# A nanobody against a PSMD12/CSN4-like protein

A phenylalanine in a loop of the target lies against both CDR1 and CDR3, two of the starting nanobody's binding loops. The target is a PSMD12/CSN4-like N-terminal domain-containing protein from Rhabditida, and the site also includes a helix bearing leucines and basic residues. Every structure and binding outcome here comes from computation, not experiment.

Target sequence: MAGRSGRMGDQKDVLIEPIKAGPRTDQELMAHMAAQVGDGRLFKMDVDYTSQVDEAIPKANAIAAKGDVAAALDSLTNLEKLTRLGSDMKSNTRIVQHMVKLCFDGKKWDLLNDTILTLSKKRLIIKVAIAKMVRDACEMVEKMPNEETKMKLVDTLRTVTAGKASIH

Starting binder: QVQLVESGGGLVQPGGSLRLSCAASGFEFKLYPMSWVRQAPGEGFEWVSSINPNGRTRDGDSAKGRFTTSRDDAKNTLYLQMSNLQPEDTGVYYCATETYDKYDEPSLSWGQGTQVTVSS

Predicted structure:
């Protein structure tokens, strides 16, 4: 609420309210801001989540140690998304690899396969992160407890690598 | 719900200084890049500066050398320290962030703005 002044010759205490409902549409503002940044990317420059990932991994480990691997993955989901959408390749790779490791260490085989598939289908995936995830999962195949879990992981990896010749 | 509330604007003489604040809530502030944007009367919007989660900044042409953007993640607050203000800096200053919905579609959020007026 702006103030008020009734005196002549000075500015009124009442400030003109800012443009209500904010600026123009989100699309118009995003286009304008992207033009000012100069490369069409908004809010992506200099994103470095290293310290946030350093903090999040031990917390996820503690949750998994209590037996709740799904909750441990949930604790990393927002940071995985932000590192991926912000193009922080190093941090996203760390999170992606750790999510798969949590499933494997917890012997949550269905969750392992679901996590690999889900991460590979996200928008704006970071190819190096997915490639390293696939490499790690390939090493896990021979460590599966039986032929059924082994073949399911192989099928998952075949699905993820279909049409992605650069992952091997 | 994302909420951004700007404050600290006012009337200042040319050459003066102001410190703007943006109180943020409804999202995990420390993980999001934040920006300052301004609009002069009758003009379009101008990007002023951005700051990422690690504290590094990018400044628009109007801000270089005069404005310092900082953040306090413990208080969920974004700051703009403005110095050597000129009449051309007059306008409404908004803080903004880009969040994402469950489909990873971007959504820009910004506050009501705070008025900065630089005049003799």

Numbering runs sequentially along each chain, without an antibody scheme, so that phenylalanine is target Phe43. Each step mutates the running best, and only mutations that improve on it are carried forward.

## CDR3 and CDR1 at the leucine-rich helix

Step 1 changes binder tyrosine 100 to phenylalanine. This CDR3 tyrosine rests against target Lys81, Leu82 and Leu85, and its backbone hydrogen-bonds to Lys81. Predicted affinity is essentially unchanged, so tyrosine stays. Phenylalanine makes the same contacts, suggesting that the hydroxyl adds little in this pose.

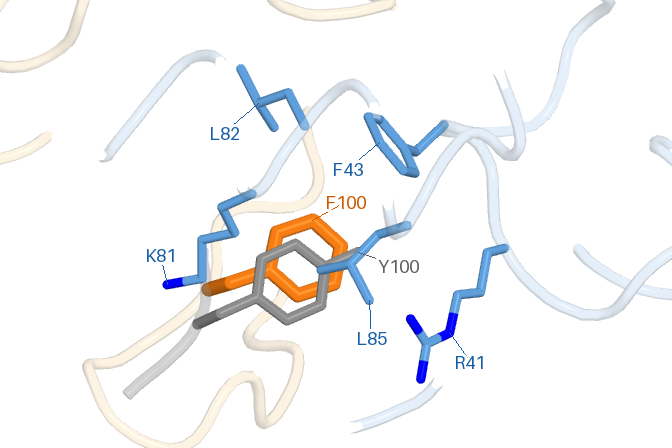
Tyrosine 100 (old side chain, gray) to phenylalanine (new, orange), with target residues including Lys81, Leu82 and Leu85 in blue. Dashes in these pictures mark polar contacts in a single prediction; only those that persist from model to model count as bonds in the text.

Step 2 pairs methionine 34 to phenylalanine with tyrosine 100 to valine. The CDR1 methionine only grazes target Phe43, while the tyrosine lies on the helix. The calculation disfavors the pair. No reliable pose emerges, so contacts cannot tell us which mutation is responsible.

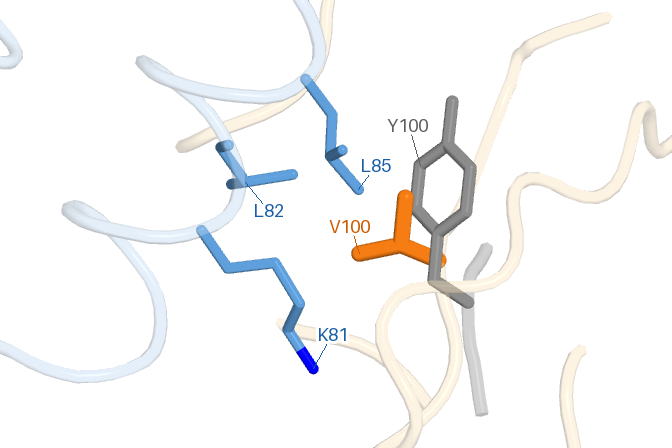
Tyrosine 100 to valine, beside target Lys81, Leu82 and Leu85.

In step 3, the mutation is leucine 31 to methionine. This CDR1 leucine touches target Gln52, Leu79 and Leu82, with a backbone hydrogen bond to Tyr49. Predicted affinity is higher, and Met31 joins the running best. It keeps those partners except Leu79, while the pose shifts and binder Ser35 gains a hydrogen bond to the backbone of target Leu42. The flexible, unbranched side chain may let the whole binder settle better.

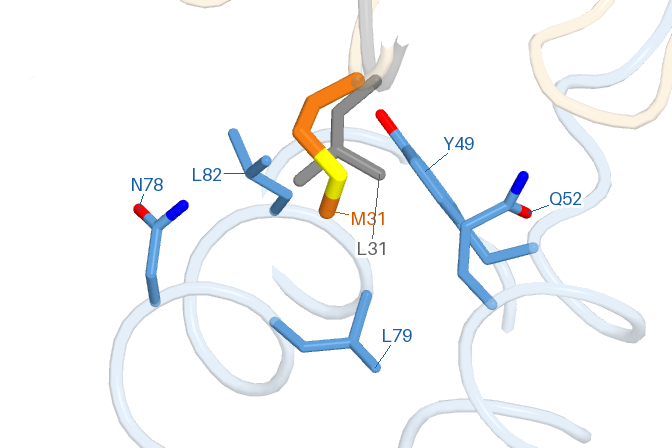
Leucine 31 to methionine, among target Tyr49, Gln52, Leu79 and Leu82.

## CDR2 beside the target loop

Step 4 changes isoleucine 51 to phenylalanine and proline 53 to phenylalanine. The isoleucine hardly reaches target Met45; the proline meets target Tyr49 and hydrogen-bonds through its backbone to Gln52. Predicted affinity is much lower. Binder Phe51 remains peripheral and Phe53 contacts target Tyr49 and Gln52, but the pose moves, and binder Pro33 and Ser50 lose target Phe43. The added bulk or the lost proline rigidity may unsettle neighboring contacts.

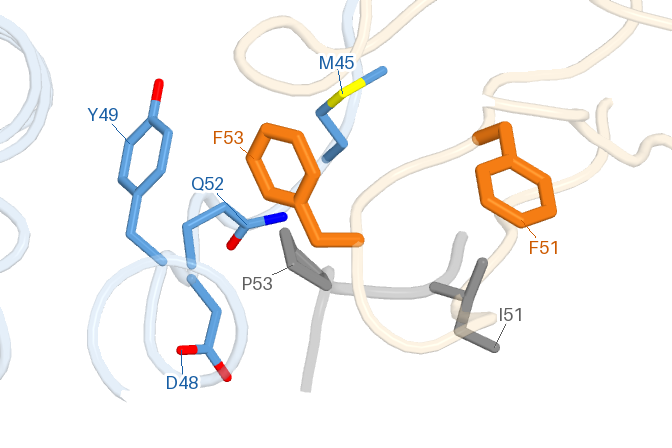
Proline 53 and isoleucine 51 to phenylalanine, near target Met45, Tyr49 and Gln52.

## Position 100 and the target leucines

Step 5 combines proline 33 to glycine with tyrosine 100 to asparagine. The proline sits against target Phe43 and Val47, and the tyrosine now covers target Leu82 and Leu85, hydrogen-bonding to the latter's backbone. This variant is strongly disfavored by the calculation. Glycine makes no lasting contact, and asparagine retains only its packing against Leu85. Both remove nonpolar surface, so either could contribute.

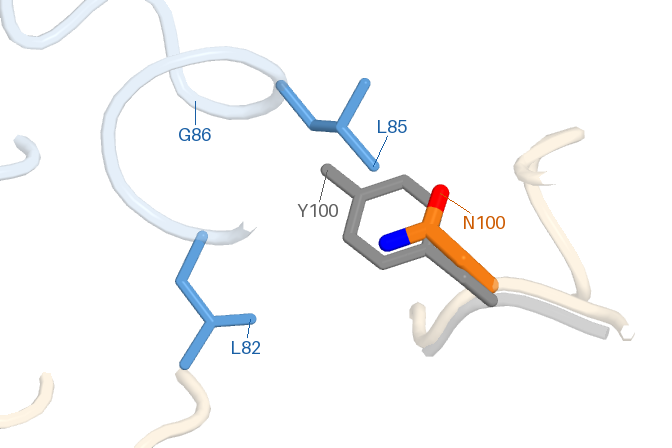
Tyrosine 100 to asparagine, with target Leu82, Leu85 and Gly86.

Step 6 tries tyrosine 100 to valine alone, replacing the ring that spans target Leu82 and Leu85. Predicted affinity falls sharply. Valine reaches only Leu85: although hydrophobic, it is probably too short to bridge the leucines.

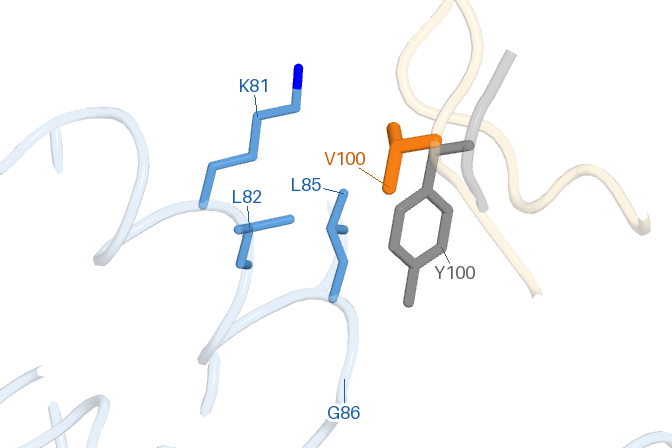
Tyrosine 100 to valine, with target Lys81, Leu82, Leu85 and Gly86.

Step 7 replaces the same ring with a longer aliphatic chain, tyrosine 100 to leucine. The result is a far lower predicted affinity. The new side chain lies against target Lys81 and leaves both target leucines. Since only phenylalanine has matched tyrosine, this surface appears to need a broad, flat ring.

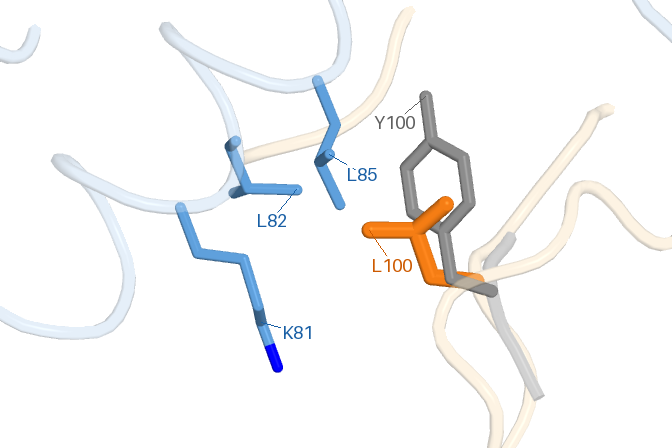
Tyrosine 100 to leucine near target Lys81, Leu82 and Leu85, with the old binder laid onto the new pose.

## CDR1 and CDR2 along the target loop

Step 8 mutates asparagine 52 to aspartate in CDR2. The asparagine touches target Met45, Val47 and Asp48 and hydrogen-bonds to the backbones of Asp46 and Asp48. The calculation favors the change, and it is carried forward. Aspartate keeps only Met45, while binder Pro33 trades target Phe43 for Met45 and binder Pro53 gains target Val47. Repacking may help, but with hydrogen bonds lost, the contacts do not readily explain the gain.

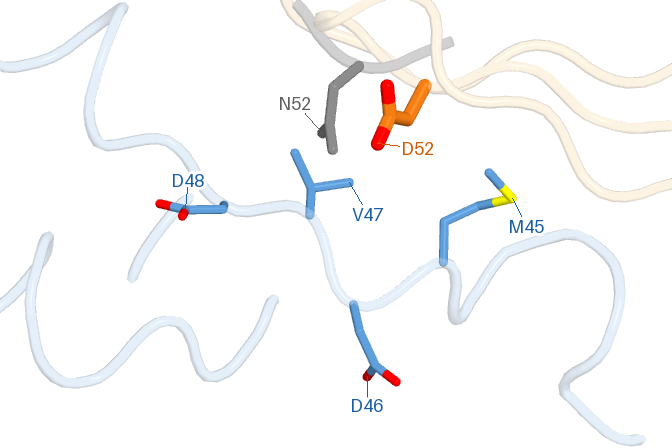
Asparagine 52 to aspartate, alongside target Met45, Asp46, Val47 and Asp48.

Step 9 takes serine 35 to threonine. The serine nestles against target Leu42 and hydrogen-bonds to its backbone. Predicted affinity is lower. Threonine still touches Leu42 but loses the bond, and in the shifted pose binder Leu108 leaves target Phe43. The extra methyl group may crowd a close approach to the loop.

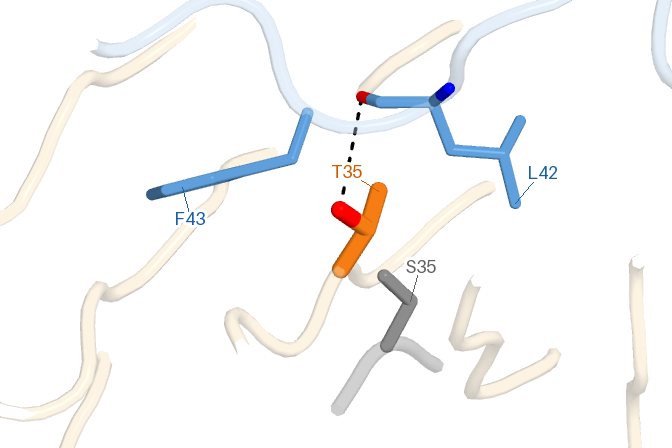
Serine 35 to threonine, next to target Leu42 and Phe43.

Step 10 makes two mutations, tyrosine 32 to alanine and asparagine 54 to glutamate. The tyrosine leans on target Leu82, and the asparagine hydrogen-bonds to target Gln52 and the Asp48 backbone. The calculation strongly disfavors the combination, and gives no dependable pose. Losing a ring and placing negative charge near target Asp48 are both plausible costs, which this step cannot separate.

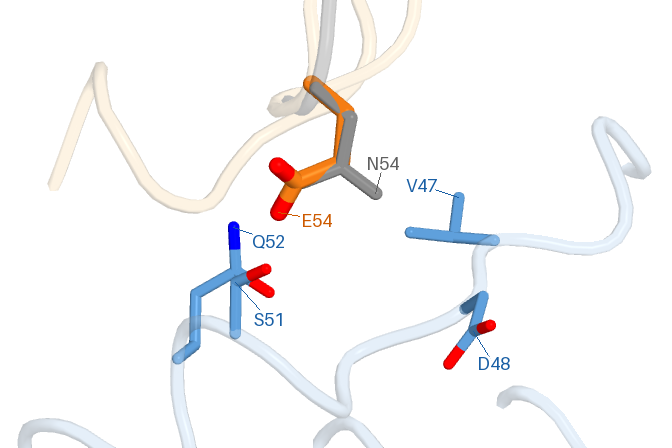
Asparagine 54 to glutamate near target Asp48 and Gln52, with the variant laid onto the earlier design's pose.

## Around target Phe43 and Met45

Step 11 changes proline 33 to isoleucine and leucine 108 to isoleucine. At this point the proline contacts target Met45, and the CDR3 leucine contacts target Met33 and Phe43. Predicted affinity rises, and both mutations enter the running best. In a shifted pose, binder Ile33 spans target Phe43, Met45 and Val47, while binder Ile108 stays on Phe43. Fuller coverage of this hydrophobic loop is a likely reason, though neither mutation is tested alone.

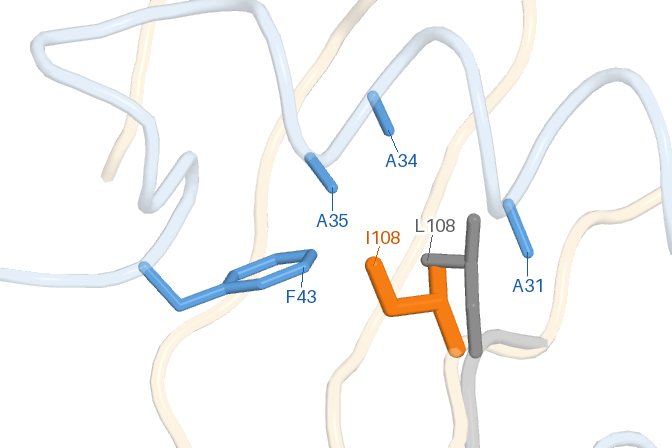
Leucine 108 to isoleucine near target Ala34 and Phe43, with the old binder laid onto the new pose.

Step 12 reverses a CDR2 charge, arginine 58 to glutamate. The arginine lies along target Met45 and hydrogen-bonds to the backbone of target Lys44. The calculation has no clear preference, so arginine remains. Glutamate keeps Met45 without the bond, and as the pose adjusts, binder Trp47 picks up target Arg41. The sign of the charge seems unimportant here.

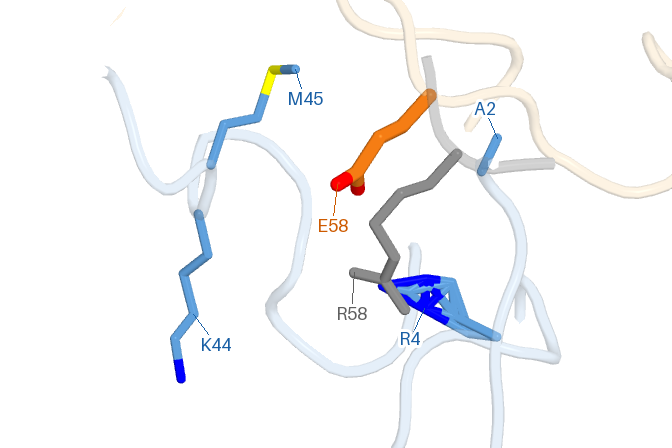
Arginine 58 to glutamate, with target Arg4, Lys44 and Met45.

Step 13 changes arginine 56 to asparagine, at a CDR2 position that merely brushes target Met45. Predicted affinity holds level, and the mutation is not kept. The pose shifts, but asparagine is just as marginal, which probably explains the tolerance.

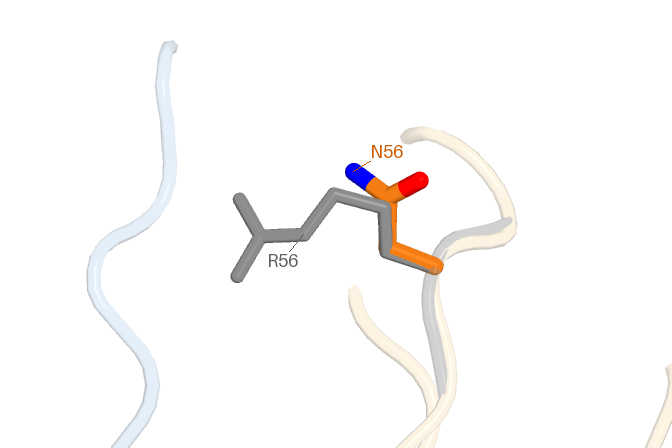
Arginine 56 to asparagine, with the old binder laid onto the new pose and no target residue near enough to draw.

## The target helices and the adjoining loop

Step 14 combines methionine 31 to leucine with arginine 56 to asparagine. The methionine now fits among target Gln52, Leu79 and Leu82, while the arginine skims target Met45. Predicted affinity is far lower, and the binder cannot be placed with confidence. Because the asparagine alone is neutral, suspicion falls on leucine or the pairing. Leucine does sit at the interface in the starting design, so its cost probably depends on the surrounding mutations.

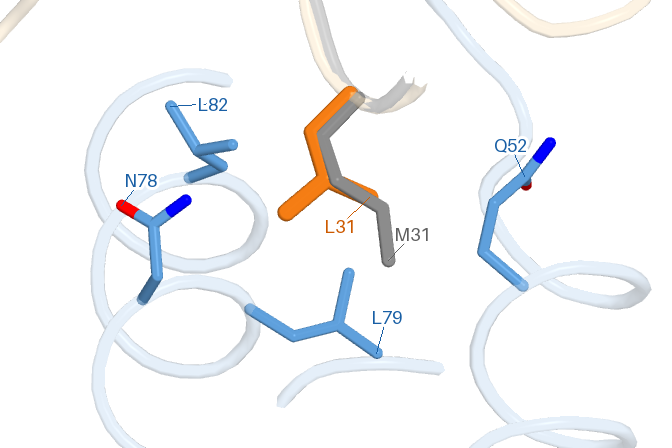
Methionine 31 to leucine near target Gln52, Leu79 and Leu82, with the variant laid onto the earlier design's pose.

Step 15 alters CDR3 with aspartate 104 to glycine and serine 109 to glycine. The aspartate forms a salt bridge with target Arg84 and touches Leu85; the serine has no regular target partner. The pair is heavily disfavored by the calculation. Neither glycine holds a contact, and the pose moves. The lost salt bridge is a likely cost, but two glycines may also loosen the loop.

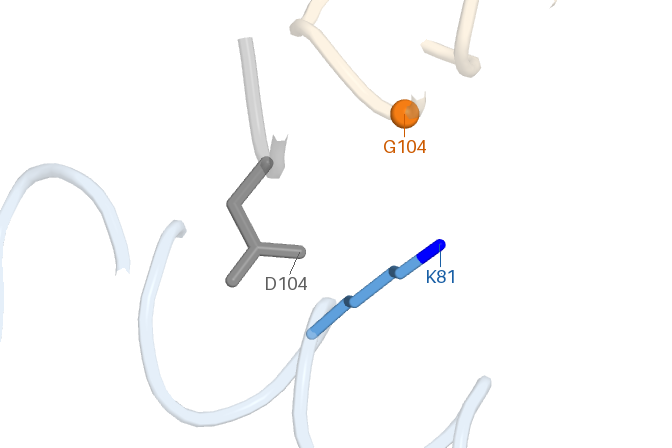
Aspartate 104 to glycine near target Lys81, with the old binder laid onto the new pose.

Step 16 changes serine 50 to isoleucine and arginine 58 to threonine. The CDR2 serine scarcely meets target Leu42 and Met45, while the arginine contacts target Met45 and the Lys44 backbone. Predicted affinity drops steeply. Isoleucine now presses against Leu42 and Met45, but the pose shifts, and threonine loses the backbone bond and most of its contact with Met45. Glutamate also lost that bond without penalty, so crowding at position 50 or shorter reach at 58 seems the likelier cause.

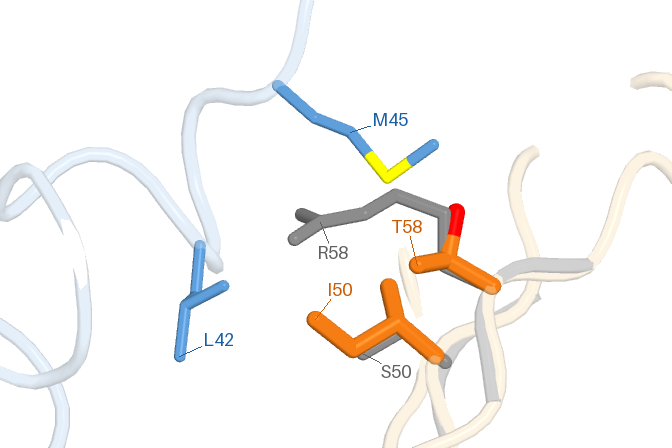
Serine 50 to isoleucine and arginine 58 to threonine, beside target Leu42 and Met45.

## The interface as a whole

The overall best design comes from step 11. It carries leucine 31 to methionine, proline 33 to isoleucine, asparagine 52 to aspartate and leucine 108 to isoleucine. Its predicted affinity is far higher than the starting binder's, and its interface is modelled with confidence.

Final binder: QVQLVESGGGLVQPGGSLRLSCAASGFEFKMYIMSWVRQAPGEGFEWVSSIDPNGRTRDGDSAKGRFTTSRDDAKNTLYLQMSNLQPEDTGVYYCATETYDKYDEPSISWGQGTQVTVSS

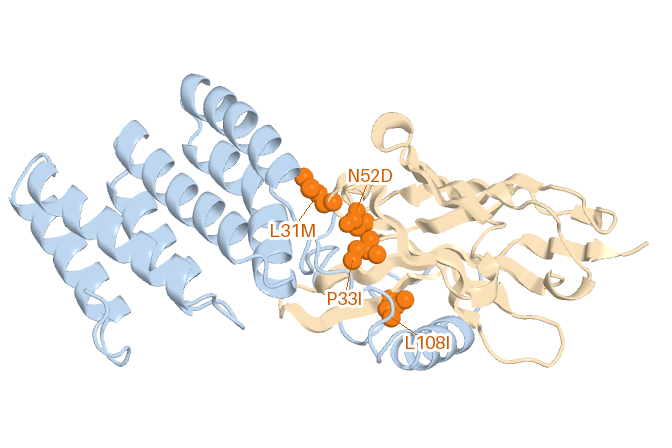
The final complex, with the target pale blue, the binder pale orange and side chains that differ from the start as orange spheres.

The predictions favor a binder that covers two hydrophobic patches. On the helix carrying target Leu79, Leu82 and Leu85, they prefer an aromatic ring at binder position 100 and a flexible methionine at 31. On the loop from target Leu42 to Val47, they prefer the isoleucine pair at binder positions 33 and 108, a small serine at 35 and aspartate over asparagine at 52. Salt bridges border the modelled site: binder Lys30, Asp104 and Glu105 meet target Glu55, Arg84 and Arg123, respectively, though none is tested alone.

Binder positions 56 and 58 tolerate asparagine and glutamate, respectively. The calculations argue against nonaromatic residues at 100 and threonine at 35. With less certainty, because the mutations come in pairs, they also discourage added bulk at 50, 51 and 53, stripping back the side chains at 32, 33 and 104, and glutamate at 54.